Designing an antibody against ribosomal protein uL29

An arginine on a helix, with positive side chains to one side and a patch of isoleucines to the other, marks this site on large ribosomal subunit protein uL29 from an unclassified Spirochaetota bacterium. The binder is an antibody Fv with heavy and light chains, each numbered sequentially. All structures and binding effects here are computed, and none comes from an experiment.

Target sequence: MKAKELIEKKNEELVLEKDKLIKEYRDLRFKKVTSIVENPMRIKLIRKDIARINTILHIRELDKIKNELNK

Starting design: VH: QVQLVQSGAEVKKPGASVKVSCKASGYSIDDYIINWVRQATGQGLEWMGGMVPYFGKEGYAQKFQGRVTMTTNTAISTAYMELSSLRSEDTAVYYCVRQDLGGGGVDDDDDDEPWGQGTLVTVSS VL: QSVLTQPPSASGTPGQRVTISCSGSSSIIEDNDVSWYQQLPGTAPKLLIYSDDLRASGVPDRFSGSKSGTSASLAIGGLQSEDEADYYCAALDISSLFAWVFGGGTRLTVL

Computed backbone of the complex, before any changes:
């Protein structure tokens, strides 16, 4: 998922997407080698999207704290 | 195809300021972390600060607080780093770096974490 | 006086496996993503590893990253002469906005 798509989501949507990605990651890690061509890039992309979401939520959290202190 | 092209080398006197530009080709800079890192000859990498233009937020290393300003002009996909009150210790190569919000590169037109070619700033009397 | 501590040098012979360490506080290493950079002489650094253990595009699988507790490691298997370079670990400190820190660097010599 592109960074632009994630940046535009609300925090609630990002938490849900992160939770979905964590579940998919867990399932892929326990998959056995089968006839399914497992794309190693999918695991990489999941971890990258989780990291992107964490960064966005962190920036928003710091911004919220800064704004509350300035009130 | 993603390139970061920095402005050319500069020679400055102590007490002056320098403004280094970093123009991105092939993408908008709005949705990425733009970081600035410098390296004096024979020394390690030193982070100076970074920002995400979309959020309009910047963070500076404490060593440079009060001397550094990082800005962008997103209409021309260009980031700027200005360092004031220059000293001889500020002689270094200055790099801009585009970092994905999750770090590193991914497919879908994302490459590695592109670094600019570097801008040598020499501060001498 | 880097917040992240790396050995200043490391060495190996071709074909050997070499490990470069990076240690710091739990708030830096354990709580944050660690990345690794390769810098060849006269060039800009190149990302090798991000998010502790993910290889960047085009990085051979003989490069691997790992993290345990307050220590991160870069391993280079099947050492080659072109691996002679400076290597830096880095971490994003989420306790500050974009506080990105680098280790002091490790000069790897291939004998």
């Amino acid at each position: 998922m592109k960074a632009k798509e994630l940046i535009e989501k609300k925090n609630e949507e990002l938490v849900l997407e992160k939770d979905k990605l964590i579940k998919e990651y867990r399932d892929l890690r326990f998959k056995k080698v089968t006839s399914i061509v497992e794309n190693p890039m999918r695991i990489k992309l999941i971890r990258k999207d989780i990291a992107r979401i964490n960064t966005i939520l962190h920036i928003r959290e710091l911004d919220k704290i800064k704004n509350e202190l300035n009130k | 195809q993603v390139q970061l092209v920095q402005s050319g080398a500069e020679v400055k006197k102590p007490g002056a300021s320098v403004k280094v530009s970093c123009k991105a080709s092939g993408y908008s800079i709005d949705d990425y972390i733009i970081n600035w890192v410098r390296q004096a000859t024979g020394q390690g990498l030193e982070w100076m600060g970074g920002m995400v233009p979309y959020f309009g937020k910047e963070g500076y290393a404490q060593k440079f607080q009060g001397r550094v300003t990082m800005t962008t002009n997103t209409a021309i996909s260009t980031a700027y780093m200005e360092l004031s009150s220059l000293r001889s210790e500020d002689t270094a190569v200055y790099y801009c770096v585009r970092q994905d919000l999750g770090g590193g590169g991914v497919d879908d037109d994302d490459d590695d974490e592109p670094w600019g070619q570097g801008t040598l700033v020499t501060v001498s009397s | 006086q880097s917040v992240l501590t790396q050995p200043p040098s490391a060495s190996g012979t071709p074909g050997q496996r070499v490990t470069i360490s990076c240690s710091g506080s739990s708030s830096i290493i354990e709580d944050n993503d660690v990345s690794w950079y390769q810098q060849l002489p006269g060039t800009a650094p190149k990302l090798l590893i991000y998010s502790d253990d993910l290889r960047a595009s085009g990085v051979p699988d003989r490069f691997s990253g790992s993290k345990s507790g307050t220590s991160a490691s870069l391993a280079i298997g099947g050492l080659q002469s072109e691996d002679e370079a400076d290597y830096y670990c880095a971490a994003l400190d989420i306790s500050s906005l974009f506080a990105w820190v680098f280790g002091g660097g490790t000069r790897l010599t291939v004998l």

That arginine, target R52, initially forms a salt bridge with heavy D100, while heavy L101 rests against target A3, I7, R52, T55 and I56. Each candidate is compared with the template, the best design so far.

What does heavy L101H + heavy G103Q + light Y50K do?

Prediction: The modelled interaction gets much weaker, with no reliable pose. Histidine brings polarity to the largely greasy seat of heavy L101, glutamine adds bulk near target K48, and lysine puts a positive charge where light Y50 touched target K44. Any of these could be responsible.

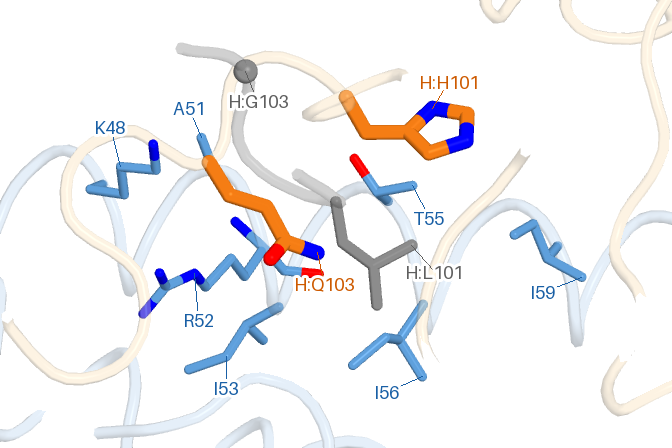
Heavy L101H + G103Q overlaid on the template's pose near target K48, R52, T55 and I56, with old side chains gray, new ones orange and target residues blue. Here and below, any dashes link polar atoms that lie close in one sampled model; the text follows the consensus of the predictions, so the two can differ.

How does light I94L fare?

Prediction: Predicted binding is essentially unchanged, so the template stays. Leucine loses isoleucine's packing against target H58 but retains the backbone hydrogen bond to it, suggesting that this packing matters little.

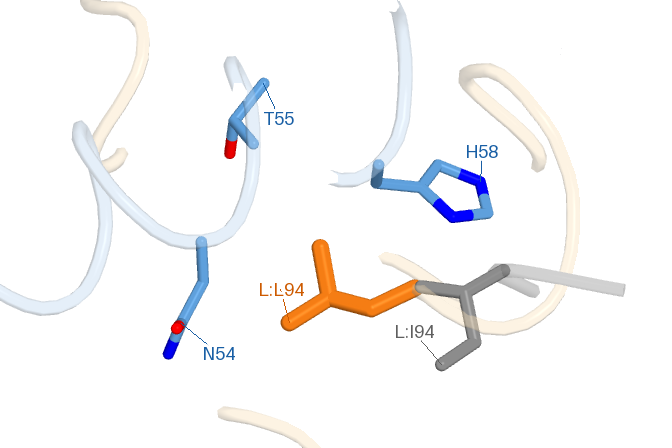
Light I94L beside target N54, T55 and H58.

What about heavy D31E + light I94S?

Prediction: No real change in affinity is expected. The longer acid at heavy 31 still lies against target K4. Serine at light 94 keeps the backbone hydrogen bond to target H58 without the packing, as fits a bond that needs no particular side chain.

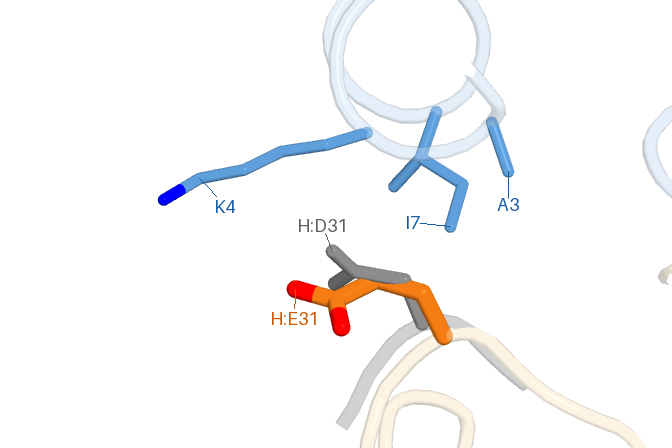
Heavy D31E with target A3, K4 and I7.

What follows from heavy D31Y + light I94L + light L97G?

Prediction: Predicted binding is improved, and this becomes the template. Heavy Y31 reaches target I7 as well as K4, and heavy Y54 gains contact with target E8. Light L94 packs and hydrogen-bonds at target H58, while glycine at light 97 gives up leucine's hold on target I59 and L62. Covering I7 with a ring plausibly helps, though the substitutions share the credit.

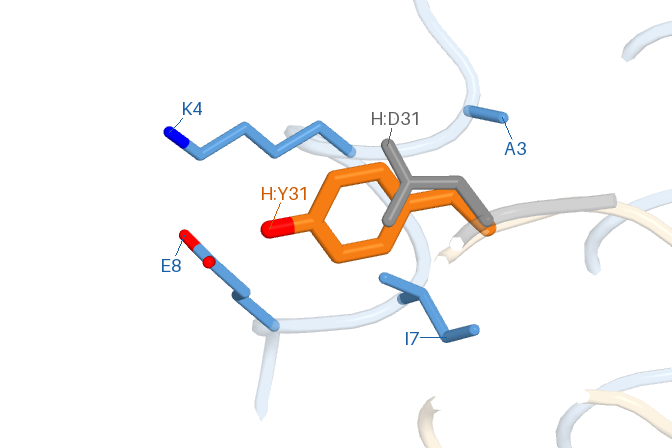
Heavy D31Y among target A3, K4, I7 and E8.

How does the template respond to heavy G102K + light F98I?

Prediction: Predicted binding is far weaker, and the model cannot settle on a complex. Heavy G102 skimmed target K48, A51 and R52, so lysine there may be repelled by the positive charges. Isoleucine also removes the light F98 ring that lay against target I59.

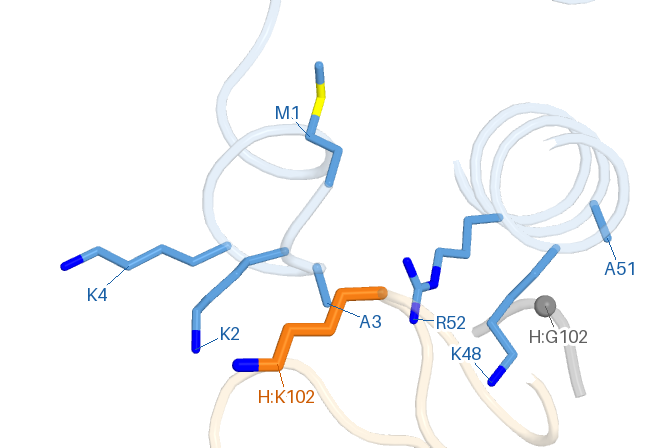
Heavy G102K overlaid on the template's pose near target K48, A51 and R52.

What happens with heavy F55L + light D53I?

Prediction: The pair is expected to reduce affinity. Heavy L55 still touches target I7 and I59, but light I53 cannot replace aspartate's salt bridge to target R47. Light L54 also loses R47, and the bridge from heavy D108 to target R52 disappears. Lost charge pairing seems the likelier cause, despite some new contacts elsewhere.

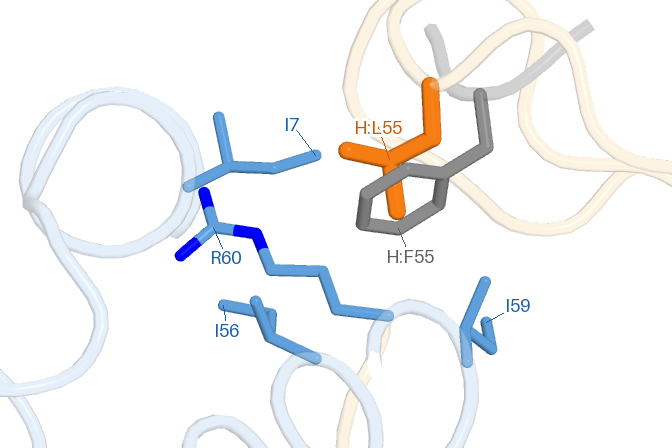
Heavy F55L next to target I7, I56, I59 and R60.

What is the effect of heavy Y31E + D100E + D111Q?

Prediction: Predicted binding is sharply reduced, leaving no dependable pose. The substitutions remove the ring over target I7, lengthen the acid paired with target R52, and neutralize the one bridging target K44 and K48. Glutamate was tolerated at heavy 31 earlier, which points tentatively toward the other changes.

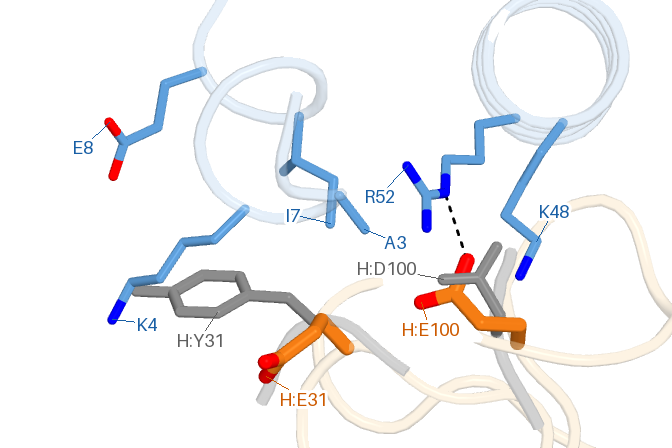
Heavy Y31E + D100E with target K4, I7, K48 and R52.

Where does heavy D100G + heavy L101G + light Y50S lead?

Prediction: A large drop in affinity is expected, and the placement becomes uncertain. The glycines strip away the side chains that bridged target R52 and nestled against target I7 and I56, and may loosen the loop. Serine removes the light-chain ring beside target K44.

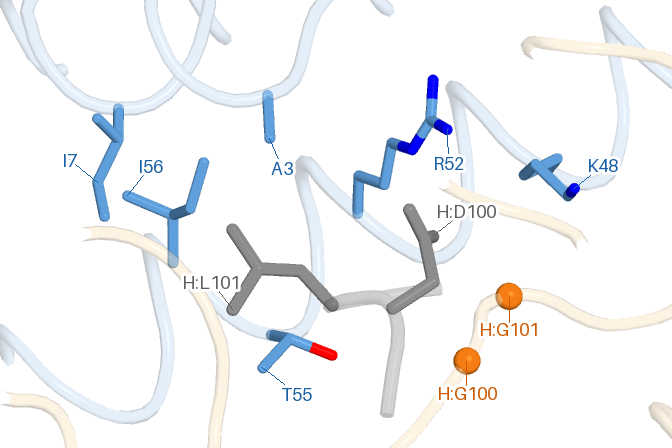
Heavy D100G + L101G overlaid on the template's pose near target I7, K48, R52 and I56.

What comes of heavy K57V + light D31G?

Prediction: The modelled interaction gets stronger, and both substitutions are carried forward. Heavy 57 trades a salt bridge with target D63 for packing against target I59. An exposed bridge competes with water, so the hydrophobic contact may be worth more. Light 31 makes no lasting contact before or after, though it could act indirectly. Light L94 loses its backbone hydrogen bond to target H58.

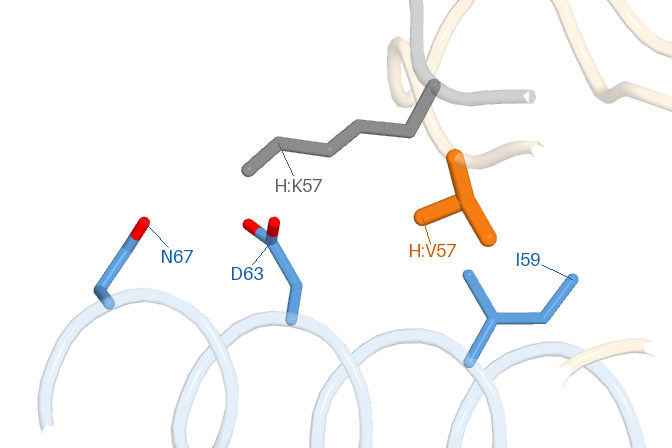
Heavy K57V near target I59, D63 and N67.

How does heavy Y31D + heavy G102D + light S57V compare?

Prediction: Predicted binding is weaker. Heavy D31 keeps target K4 but loses I7, and light 57 stays off the target. Heavy D102 gains a salt bridge to target K48, while heavy D108 switches its bridge from target R52 to K2. The extra acid may rearrange an already acidic loop without making up for the missing ring.

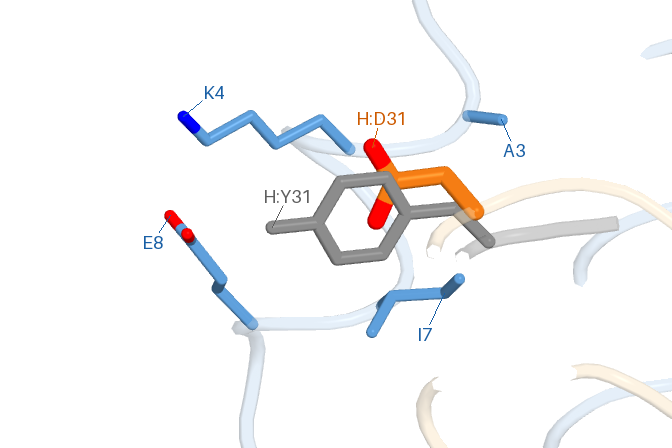
Heavy Y31D facing target A3, K4, I7 and E8.

What does heavy Y54N + heavy L101F + light D53N bring?

Prediction: Predicted binding is about level, and the template stands. Heavy N54 lets go of target I7, whereas heavy F101 keeps leucine's contacts and extends to target A3 and I59. Light N53 holds target R47 with a hydrogen bond in place of a salt bridge. Gains and losses may cancel.

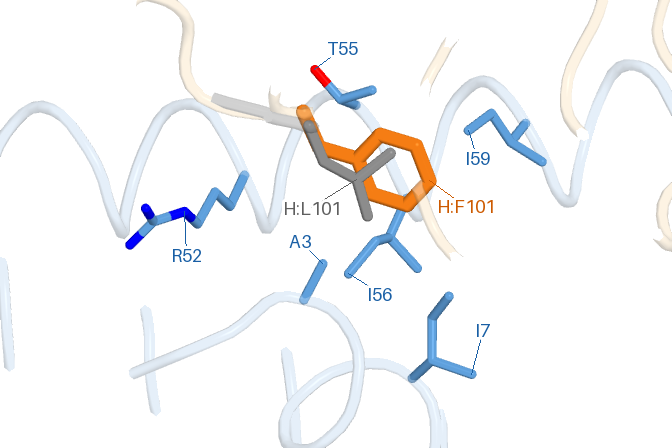
Heavy L101F amid target A3, I7, R52, T55, I56 and I59.

What about heavy Y31L alone?

Prediction: The modelled interaction holds steady, and tyrosine stays. Leucine covers target K4 and I7 and adds A3, although heavy L101 slips off I7 and light Y50 off target K44. Hydrophobic bulk appears to serve here whether aromatic or not.

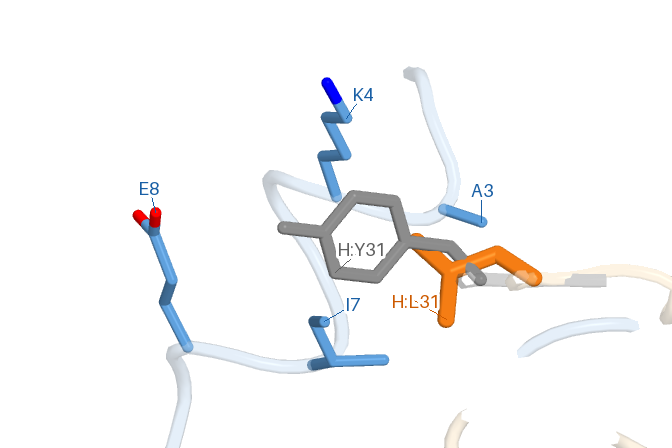
Heavy Y31L alongside target A3, K4, I7 and E8.

What does heavy D30E change?

Prediction: This substitution is expected to enhance affinity and joins the template. Neither acid touches the target consistently, so direct contact does not explain it. Heavy Y31 gains target A3, heavy F55 gains target R60, and heavy E58 takes over from heavy V57 against target I59. The loops may have resettled.

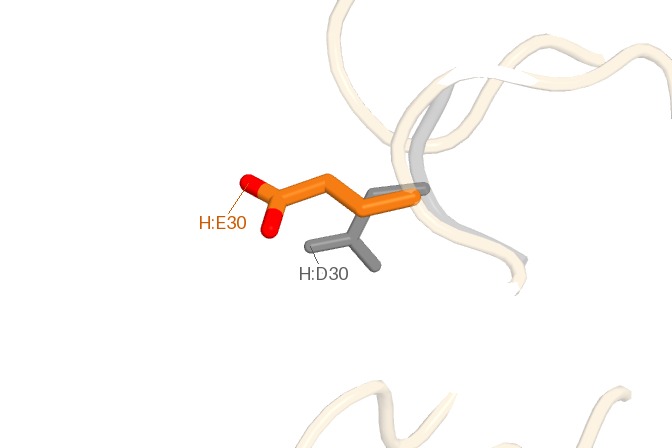
Heavy D30E, with no target residue near enough to draw.

How does heavy D100E + heavy G104R + light L94P perform?

Prediction: Predicted binding is greatly reduced, with no trustworthy pose. Glutamate lengthens the partner of target R52, arginine adds positive charge near target K48, and proline constrains the loop where light L94 lay against target T55, H58 and L62. Both candidates containing heavy D100E fare badly, but neither isolates it.

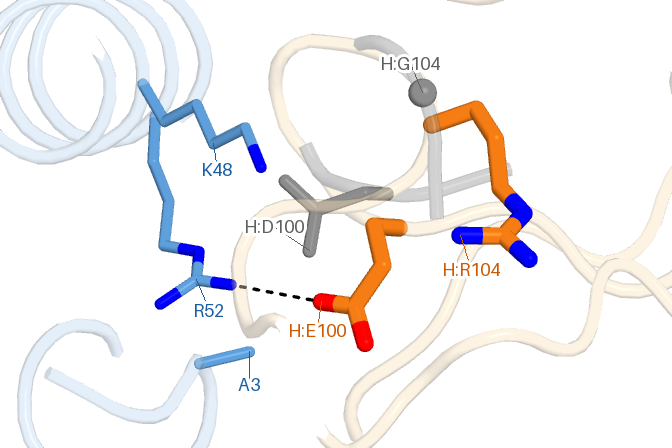
Heavy D100E + G104R near target A3, K48 and R52.

What is the result of heavy Y32L?

Prediction: The modelled interaction weakens, so tyrosine is retained. Its ring touched target A3, which leucine does not hold. Heavy Y31, Y54 and F55 also lose target A3, E8 and R60 respectively, suggesting that the ring helps position its neighbours.

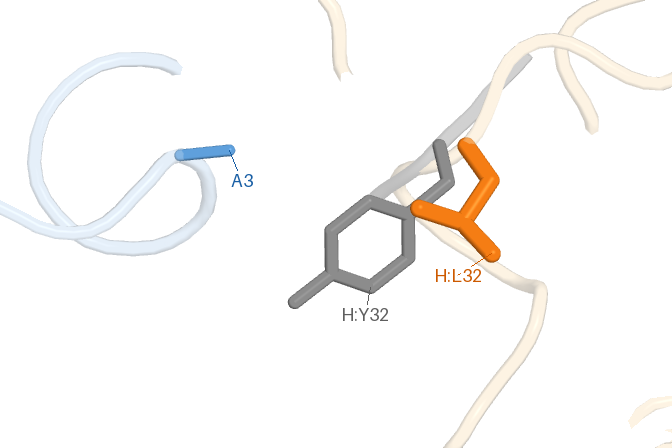
Heavy Y32L beside target A3.

The best design overall carries heavy D30E + D31Y + K57V and light D31G + I94L + L97G. Its predicted binding is far stronger than at the start, and its interface is modelled with confidence.

Final design: VH: QVQLVQSGAEVKKPGASVKVSCKASGYSIEYYIINWVRQATGQGLEWMGGMVPYFGVEGYAQKFQGRVTMTTNTAISTAYMELSSLRSEDTAVYYCVRQDLGGGGVDDDDDDEPWGQGTLVTVSS VL: QSVLTQPPSASGTPGQRVTISCSGSSSIIEGNDVSWYQQLPGTAPKLLIYSDDLRASGVPDRFSGSKSGTSASLAIGGLQSEDEADYYCAALDLSSGFAWVFGGGTRLTVL

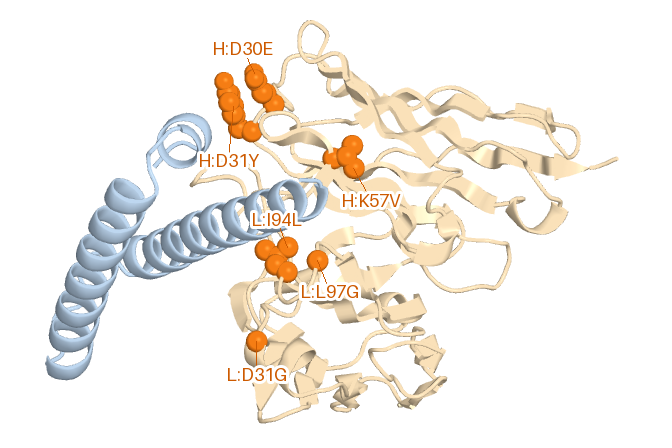
The final complex, with the target pale blue, the binder pale orange and side chains that differ from the start as orange spheres.

The predictions favor hydrophobic cover over target A3, I7, I56 and I59: tyrosine or leucine at heavy 31, tyrosine at heavy 32, rings at heavy 54 and 55, and leucine, or possibly phenylalanine, at heavy 101. They also favor glutamate at heavy 30 and, less certainly, valine at heavy 57. Light 94 tolerates several side chains.

Against the positive patch, they favor aspartates: heavy D100 and D108 for target R52, heavy D111 for target K44 and K48, and light D53 for target R47, where asparagine may also serve. The changes to avoid, mostly judged in combination, are replacing the glycines at heavy 102 to 104, especially with positive residues, making heavy 101 polar or tiny, and disturbing the acids that already pair with the target.